# A nanobody against the nucleoid-associated protein DWQ43_07360

A methionine flanked by acidic side chains marked this binding site on DWQ43_07360, a nucleoid-associated protein from Acidobacteriota. It sat on a helix, with a pair of loop glycines nearby, so the surface offered both hydrophobic and charged partners. All structures and outcomes described here came from computational prediction, and none was measured experimentally.

Target sequence: MKMPGGFDLNSMMQQAKEMQEQMGREMKEMKVEASAGGGAVAVKMRGDFEVLELVISPDLVKDGDTEMIQDLTVAALNEARRKVEESLKGKLGGMLPPGMGF

Starting nanobody: QVQLQESGGGLVQAGGSLRLSCAASGNLLGFSTMGWYRQAPGKEREFVAAISRKLRTIYADSVKGRFTISRDNAKNTVYLQMNSLKPEDTAVYYCASRPETYWGQGTQVTVSS

The predicted pose of the binder on its target:
């Protein structure tokens, strides 16, 4: 569908689709690492927030303090989420018109 | 809302000792893992020690054997006993809670050679 004045809606839709696809690739290529308890729990997370890895130190497990394991795991996951959000703001801000960042 | 307030920092000679305190508002210590972190000028904040509700402790390798974290749940207070202090221990020390993260305002520790 073409607009008056030489606008091409199909071309604009294709460009939007291509940008959306690039944003998806950027999100899936981004990875962050976070930890809690000095590395006792470590997490790797992808830019679309998928958790890729969770590592719990054998020393932490040996002590049998389930609640400490849970506390540190939640802390590491939330830190990873925050790092992804900060990284996405940098990448998406460069890809979006001014004033459309998250 | 939880608020954390550190105290006990100061100037001390190398080899000396200090005891930091972290007072928490509310019953945070009954449900949380508490920790100490530090940040030297121009460096990122780094982990020092953590203690669970069940008094299990974790230490950074750099402070193991010199620092002791403890907690008094009745007083809602966490302590960091720092012995054999070195100039590289100079930093602002922060108390922190887990899993919901709250930070104190920090207390300065300066170790002179």
């Amino acid at each position: 569908m073409k607009m008056p004045g030489g606008f091409d809606l199909n071309s604009m839709m294709q460009q939007a689709k291509e940008m959306q696809e690039q944003m998806g690739r950027e999100m899936k290529e981004m990875k962050v690492e976070a930890s809690a308890g000095g590395g006792a729990v470590a997490v790797k997370m992808r830019g679309d927030f998928e958790v890729l890895e969770l590592v719990i130190s054998p020393d932490l497990v040996k002590d049998g303090d389930t609640e400490m394991i849970q506390d540190l795991t939640v802390a590491a996951l939330n830190e990873a989420r925050r790092k992804v959000e900060e990284s996405l703001k940098g990448k998406l801000g460069g890809m979006l018109p001014p004033g459309m960042g998250f | 809302q939880v608020q954390l307030q550190e105290s006990g920092g100061g100037l001390v000679q190398a080899g000396g000792s200090l005891r930091l305190s972290c007072a928490a508002s509310g019953n945070l210590l009954g449900f949380s893992t508490m920790g100490w972190y530090r940040q030297a000028p121009g460096k990122e904040r780094e982990f020092v020690a953590a203690i669970s509700r069940k008094l299990r402790t974790i230490y950074a390798d750099s402070v193991k054997g010199r620092f002791t974290i403890s907690r008094d749940n009745a007083k809602n207070t966490v302590y960091l006993q720092m012995n054999s202090l070195k100039p590289e221990d100079t930093a602002v020390y922060y108390c922190a809670s887990r899993p919901e993260t709250y930070w104190g305002q920090g207390t300065q520790v300066t170790v002179s050679s």

Residues are numbered sequentially along each chain, without an antibody numbering scheme. In the starting model, the nanobody's CDR2 loop lay against the target's Met68 and the neighbouring Asp63, Asp65 and Glu67. CDR1 reached the target's Asp71, CDR3 met Asp71, Val74 and Ala75, and framework Phe47 rested on the target's Gly37 and Gly38. Each trial mutated the best nanobody so far, called the incumbent, and was compared with it.

## Trial 1: Phe31Met/Ser52Ala

Phe31 in CDR1 had no steady target contact, while Ser52 in CDR2 hydrogen-bonded to the target's Asp65 and packed against Met68. The pair of mutations was predicted to be tolerated, with no real gain, and the starting design stayed.

Met31 also made no steady contact, and Ala52 kept the packing without the hydrogen bond. The nanobody's Ser32 gained contact with the target's Glu67, and its Arg56 shifted to form a salt bridge with Asp63. The serine hydroxyl seemed dispensable, though these adjustments may have covered its loss.

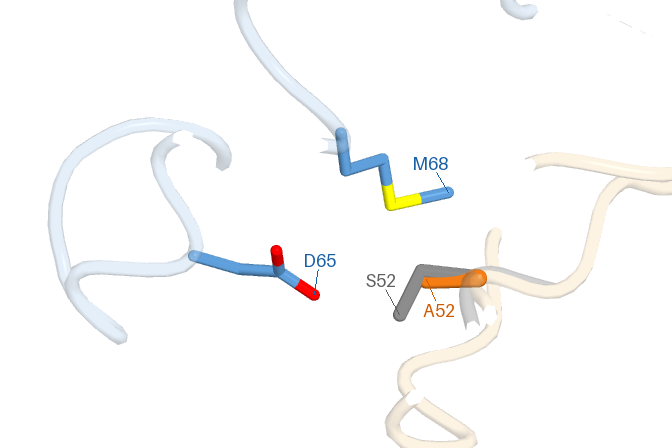
Ser52Ala beside the target's Asp65 and Met68, with the old side chain gray, the new one orange and target residues blue. These views use one predicted model apiece and draw its polar contacts as dashes; a bond that most other predictions lack is treated as absent in the text.

## Trial 2: Thr33Met/Arg53Gly/Ile58Phe

Thr33 in CDR1 hydrogen-bonded to the target's Asp71 through both backbone and side chain. In CDR2, Arg53 formed a salt bridge with the target's Glu67, and Ile58 packed against Met68. This variant was expected to be a far weaker binder.

The model could not place it reliably. A hydroxyl and a positive charge had gone while an aromatic ring arrived, and any of these changes could have been responsible.

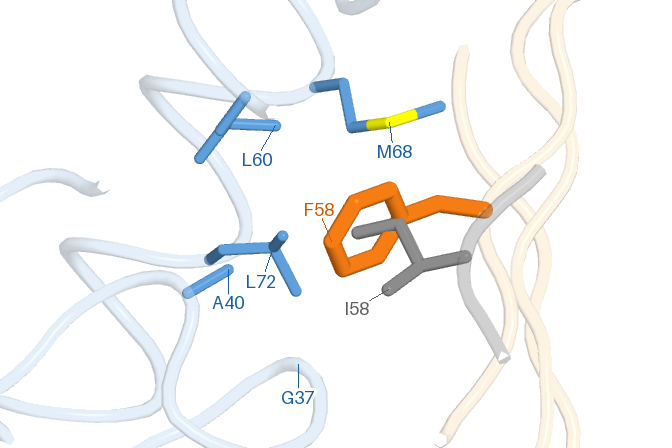
Ile58Phe with the target's Gly37, Ala40, Leu60, Met68 and Leu72.

## Trial 3: Leu55Gly

Leu55 sat in CDR2 without any steady contact with the target. Its replacement by glycine was predicted to improve binding, and the variant became the incumbent.

Gly55 made no contact either, but neighbouring Arg56 traded a hydrogen bond to the backbone of the target's Asp63 for a salt bridge with its side chain, and packed on Met68 instead of Asp65. In CDR3, Glu100 gained contact with the target's Ala75 while Pro99 lost Asp71. Glycine permits unusual backbone angles and may have relaxed the loop. A similar Arg56 shift brought no gain in trial 1, so that alone was an incomplete explanation.

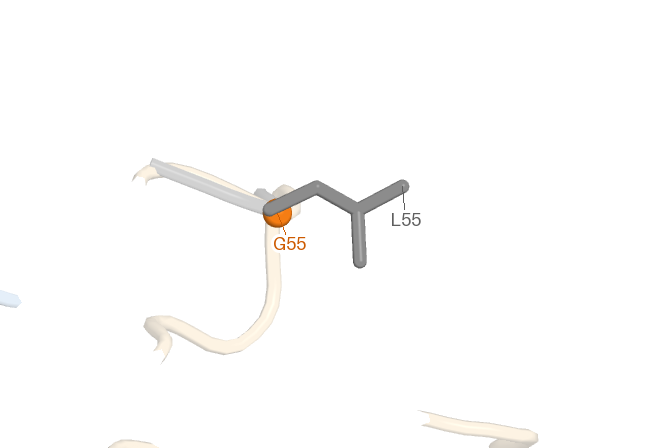
Leu55Gly, with no target residue close enough to be drawn.

## Trial 4: Met34Val/Arg98Ile

Met34 in CDR1 had no steady target contact, and Arg98 in CDR3 only grazed the target's Asp71. Together the mutations were predicted to be advantageous, and both were carried forward.

Ile98 packed against the target's Asp71 and Leu72, while Val34 stayed out of the interface. The nanobody's Ile58 reached the target's Gly37, Pro99 regained Asp71, and Glu100 lost its packing on Ala75. A compact hydrophobic side chain plausibly suited Leu72 better than a long charged one, although Val34 may also have contributed.

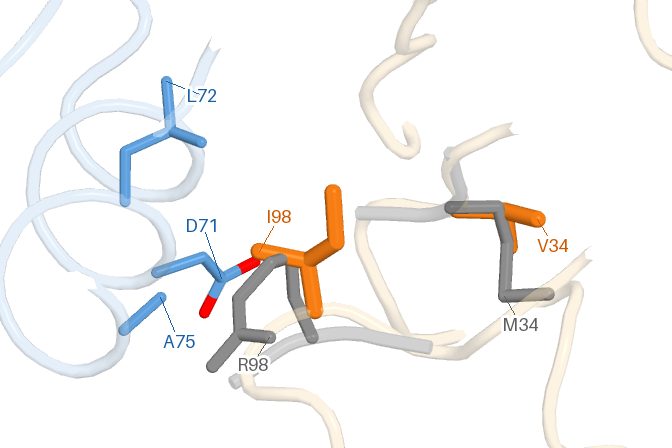
Arg98Ile and Met34Val, with the target's Asp71, Leu72 and Ala75.

## Trial 5: Thr33Pro/Ser52Thr/Ile58Leu

All three original residues packed against the target's Met68. Thr33 also hydrogen-bonded to Asp71, Ser52 hydrogen-bonded to Asp65, and Ile58 touched Gly37. The combination was predicted to be severely damaging.

No dependable binding mode emerged. Proline has neither a backbone NH nor a hydroxyl to offer the target's Asp71, and threonine's extra methyl group may have crowded position 52.

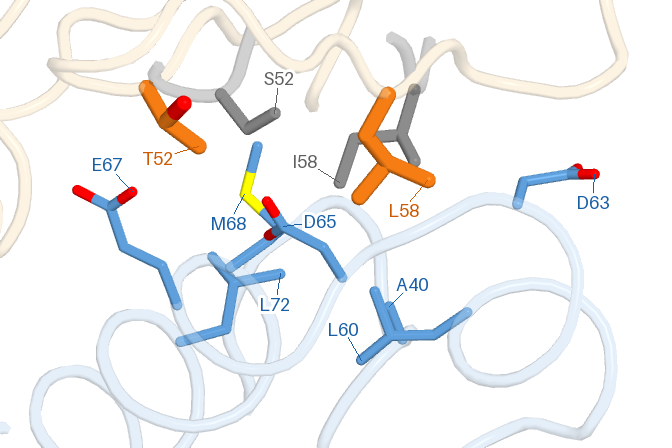
Ile58Leu and Ser52Thr among target residues including Leu60, Asp65, Met68 and Leu72.

## Trial 6: Ile51Gln/Arg56Tyr

In CDR2, Ile51 barely reached the target's Met68. Arg56 formed a salt bridge with the target's Asp63, hydrogen-bonded to the backbone of Asp59, and packed on Asp63, Asp65 and Met68. The two mutations were predicted to impair binding.

Gln51 remained marginal, and Tyr56 kept only the packing on the two aspartates. Losing a positive charge and a hydrogen bond on this acidic patch was the likely cost.

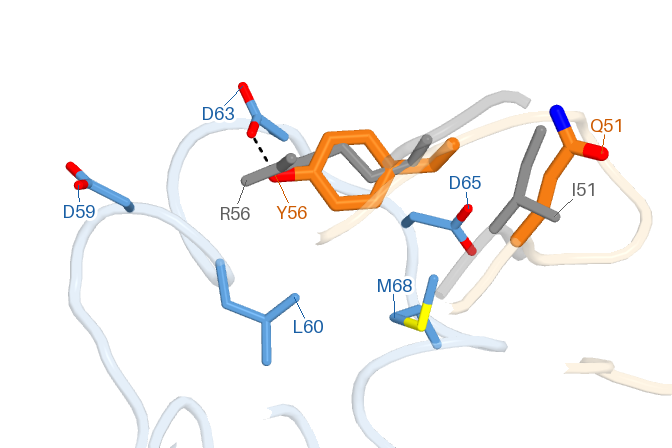
Arg56Tyr and Ile51Gln with the target's Asp59, Asp63, Asp65 and Met68.

## Trial 7: Arg53Tyr/Ile98Leu

Arg53 supplied the salt bridge to the target's Glu67, and Ile98 packed against Asp71 and Leu72. The variant was expected to be a weaker binder than the incumbent.

Tyr53 found no steady partner, and Leu98 only brushed the target's Asp71, Leu72 and Ala75. Both the missing charge pair and the looser packing could have mattered.

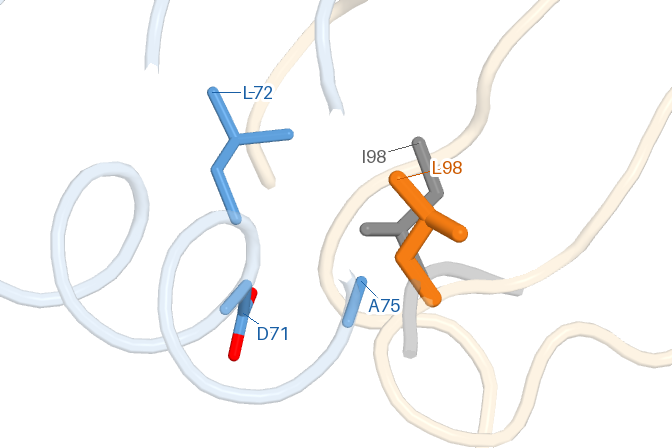
Ile98Leu beside the target's Asp71, Leu72 and Ala75.

## Trial 8: Ser32Leu/Arg53Tyr/Ile98Val

Ser32 in CDR1 lightly touched the target's Asp71, Arg53 paired with Glu67, and Ile98 lay against Asp71 and Leu72. This set was predicted to be damaging.

Val98 preserved isoleucine's contacts, and Ile58 even gained packing on the target's Leu72. Leu32 had no steady contact, and Tyr53 scarcely reached Glu67. With the packing at position 98 intact, the lost salt bridge became the leading suspect, although Arg53Tyr was not tested alone.

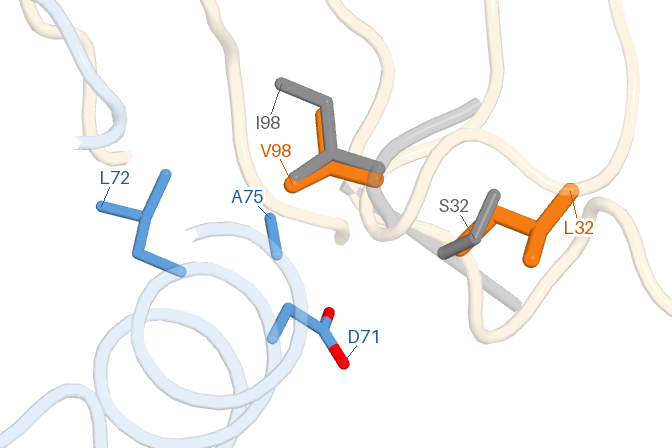
Ile98Val and Ser32Leu with the target's Asp71, Leu72 and Ala75.

## Trial 9: Thr33Lys/Ile98Arg

Thr33 hydrogen-bonded to the target's Asp71 and packed on Met68, while Ile98 contacted Asp71 and Leu72. Introducing the two positive residues was predicted to impair binding greatly.

The prediction settled on no convincing complex. Earlier designs had docked with Arg98, which pointed toward Lys33 as the larger problem. Even beside an aspartate, a long lysine may not have fitted threonine's space.

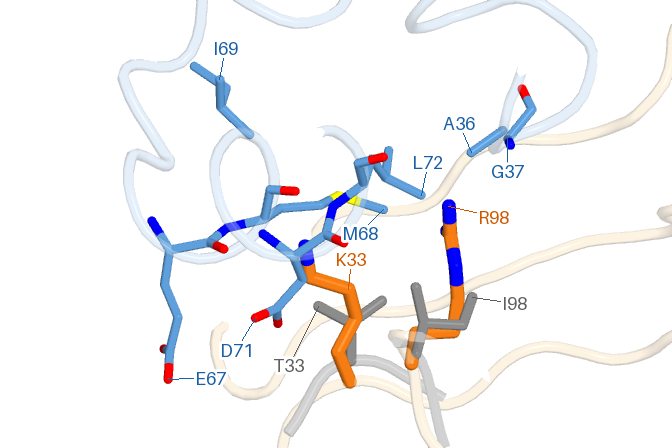
Thr33Lys and Ile98Arg laid onto the earlier design's pose, near the target's Glu67, Met68, Asp71 and Leu72.

## Trial 10: Ile58Leu

Ile58 packed against the target's Gly37 and Met68. Moving its branch point by changing it to leucine was predicted to leave binding about the same, and the incumbent stayed.

Leu58 kept Met68 and lost Gly37, suggesting that the glycine contact mattered little. The result also made leucine an unlikely sole cause of the outcome in trial 5.

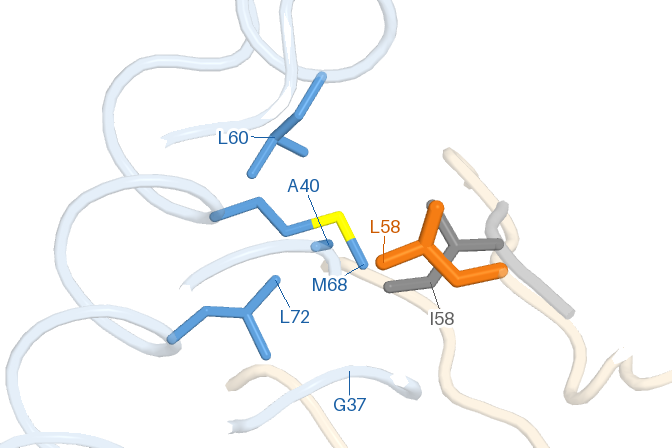
Ile58Leu among the target's Gly37, Ala40, Leu60, Met68 and Leu72.

## Trial 11: Ala50Leu/Arg56Lys

Ala50 in CDR2 just touched the target's Met68, while Arg56 engaged Asp59, Asp63, Asp65 and Met68. The resulting nanobody was expected to be a weaker binder.

Leu50 packed on the target's Gly37, Met68 and Leu72, but Ile58 lost Gly37. Lys56 retained packing on Asp65 and Met68 without the salt bridge or backbone hydrogen bond. Charge alone apparently could not replace arginine's reach and multiple hydrogen-bond donors, though crowding by Leu50 was also possible.

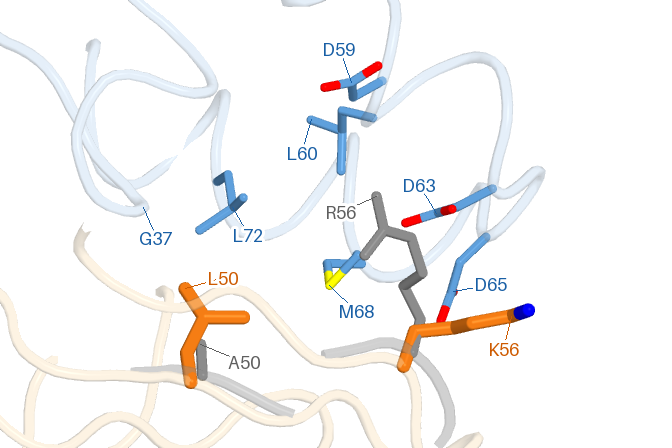
Arg56Lys and Ala50Leu with target residues including Gly37, Asp59, Asp63, Met68 and Leu72.

## Trial 12: Leu29Ser/Ser32Gly/Glu100Gln

Leu29 in CDR1 had no steady target contact, Ser32 grazed the target's Asp71, and Glu100 in CDR3 grazed Ala75. The variant was expected to be a stronger binder and took over as the incumbent.

None of the new residues touched the target steadily, so contacts did not explain the gain. Removing a negative charge near an acidic surface may have helped, as may a more flexible CDR1.

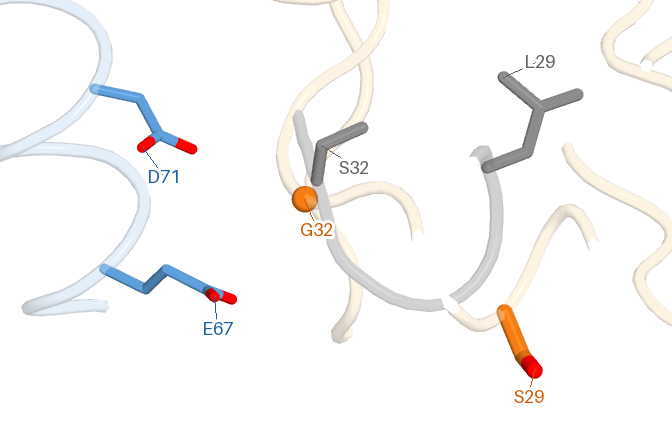
Ser32Gly and Leu29Ser, with the target's Glu67 and Asp71.

## Trial 13: Ser52Ile/Ile58Val

Ser52 hydrogen-bonded to the target's Asp65 and shared Met68 with Ile58, which also touched Gly37. These mutations were predicted to be highly damaging.

The variant could not be docked with confidence. Since alanine had been tolerated at position 52, isoleucine's bulk was a likelier cause than the missing hydroxyl. The shorter Val58 may have added to the loss.

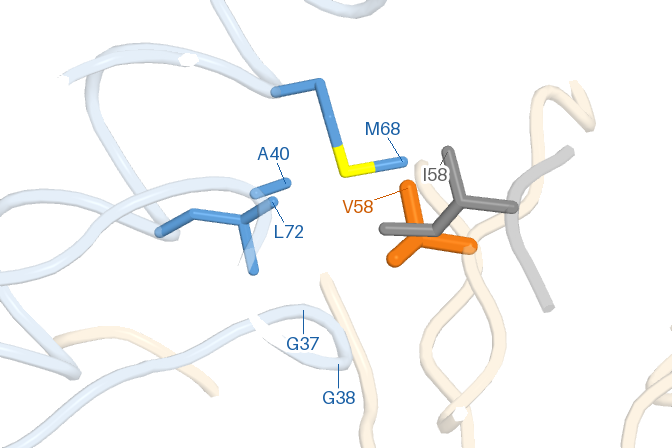
Ile58Val with the target's Gly37, Gly38, Ala40, Met68 and Leu72.

## Trial 14: Ile58Leu/Ile98Thr/Pro99Phe

Ile58 contacted the target's Gly37 and Met68. In CDR3, Ile98 packed on Asp71 and Leu72, and Pro99 on Asp71, Val74 and Ala75. Changing all three was predicted to impair binding.

Leu58 kept both contacts, and Arg53 added packing on the target's Glu67. Thr98 exchanged Leu72 for Val74, while Phe99 had no steady contact. Ile58Leu alone had been neutral, so the cost probably lay in CDR3's poorer fit to the helix.

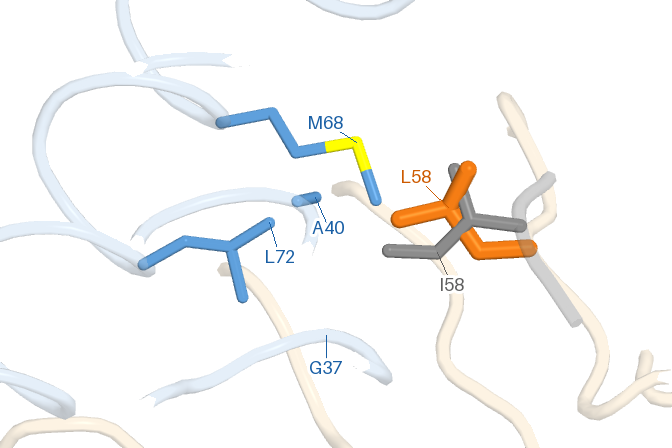
Ile58Leu beside the target's Gly37, Ala40, Met68 and Leu72.

## Trial 15: Thr33Arg/Ser52Val/Ile98Phe

Thr33 and Ser52 packed on the target's Met68 and hydrogen-bonded to Asp71 and Asp65, respectively. Ile98 rested on Asp71 and Leu72. The triple mutant was expected to be a much weaker binder.

Its position on the target was left uncertain. Each replacement was bulkier than the original, so crowding along the helix was plausible, but no single mutation could be blamed.

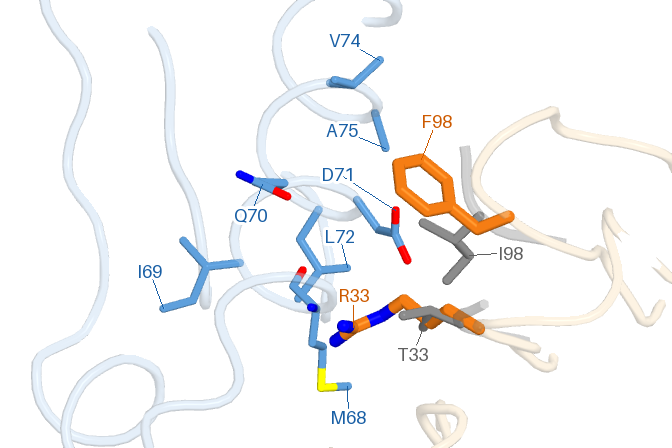
Thr33Arg and Ile98Phe laid onto the earlier design's pose, near the target's Met68, Asp71, Leu72 and Ala75.

## Trial 16: Ile58Leu

In the current incumbent, Ile58 still lay against the target's Gly37 and Met68. Leucine was predicted to be tolerated, without enough change to displace the incumbent.

As in trial 10, Leu58 held Met68 and released Gly37. Either aliphatic isomer seemed able to cover the methionine.

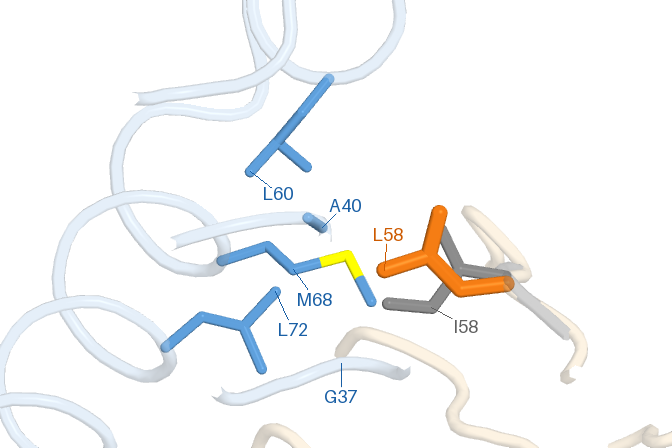
Ile58Leu with the target's Gly37, Ala40, Leu60, Met68 and Leu72.

## Trial 17: Ser52Arg

Ser52 sat against the target's Met68 and hydrogen-bonded to Asp65. Arginine at this position was predicted to impair binding severely.

No reliable complex was found, and here a single mutation was responsible. Despite the acidic neighbours, there was probably too little room for arginine. That reading fitted the tolerated alanine and the poor predictions for variants carrying threonine, valine or isoleucine here.

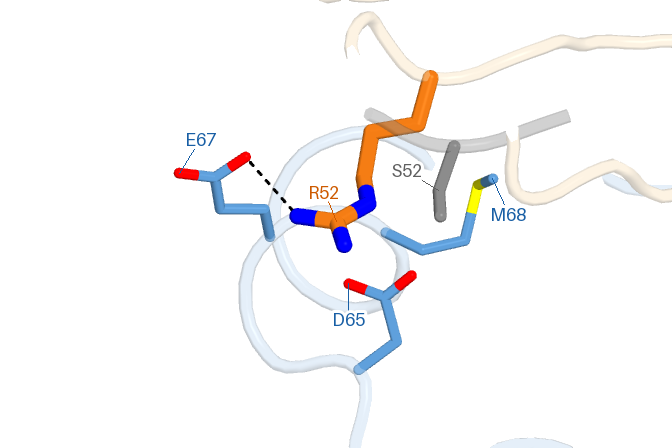
Ser52Arg beside the target's Asp65, Glu67 and Met68.

## Trial 18: Thr33Ile/Pro99Gln

Thr33 packed on the target's Met68 and Asp71 and hydrogen-bonded to the latter. Pro99 covered Asp71, Val74 and Ala75. The pair was predicted to be very damaging.

Ile33 kept the packing but lost the hydrogen bond, and Gln99 only skimmed Asp71 and Val74. Farther away, Arg56 lost the target's Asp59 and Met68, and Ile58 lost Gly37. Weakening two grips on the helix may have shifted the whole nanobody.

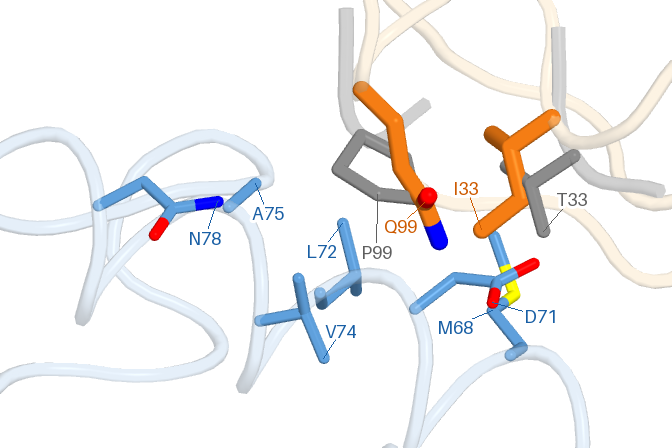
Thr33Ile and Pro99Gln with target residues including Met68, Asp71, Val74 and Ala75.

## Trial 19: Thr33Ile/Ser52Thr/Arg56Leu

Thr33, Ser52 and Arg56 all touched the target's Met68, and made polar contacts with Asp71, Asp65, and both Asp59 and Asp63, respectively. This nanobody was expected to be a far weaker binder.

The model offered no trustworthy arrangement. Isoleucine and leucine could not supply the side-chain polar bonds of the residues they replaced, and Thr52 added bulk, so several costs may have combined.

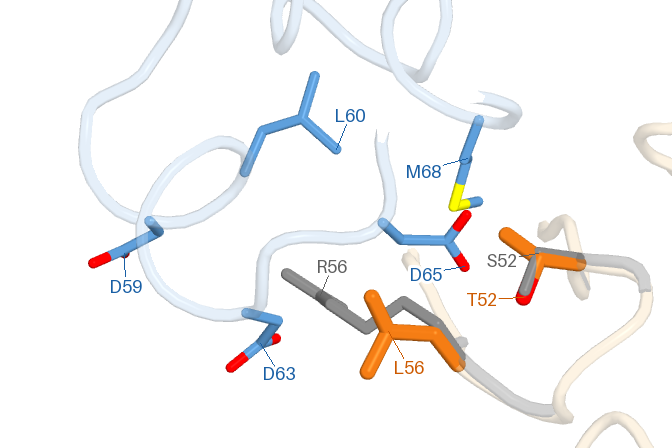
Arg56Leu and Ser52Thr laid onto the earlier design's pose, near the target's Asp59, Asp63, Asp65 and Met68.

## The final design

The best design came from trial 12 and carried Leu29Ser/Ser32Gly/Met34Val/Leu55Gly/Arg98Ile/Glu100Gln. It was expected to be a much stronger binder than the starting nanobody, although its modelled interface was only moderately confident.

Final nanobody: QVQLQESGGGLVQAGGSLRLSCAASGNLSGFGTVGWYRQAPGKEREFVAAISRKGRTIYADSVKGRFTISRDNAKNTVYLQMNSLKPEDTAVYYCASIPQTYWGQGTQVTVSS

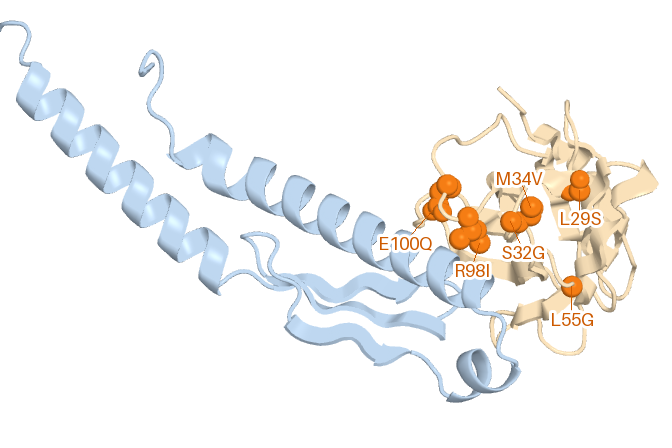
The whole final complex, with the target pale blue, the nanobody pale orange and side chains that differ from the start as orange spheres.

## What this target wants from a binder

The predictions favored close packing around the target's Met68, with polar partners for the surrounding acids. On the nanobody, that meant threonine at 33 to hydrogen-bond with the target's Asp71, a small serine or alanine at 52, and isoleucine or leucine at 58. Arginine was favored at 53 for the target's Glu67, and at 56 for Asp63 and the Asp59 backbone. In CDR3, Ile98 and Pro99 covered the target's helix from Asp71 to Ala75, while framework Phe47, never varied, rested on Gly37 and Gly38. Outside the contacts, glycine was favored at 55.

The predictions argued against enlarging position 52, replacing Thr33 or Pro99, giving up either CDR2 arginine, or adding long positive side chains simply because the target was acidic. Only the preferences at 52, 55 and 58 had support from single mutations, and the rest were inferred from combinations.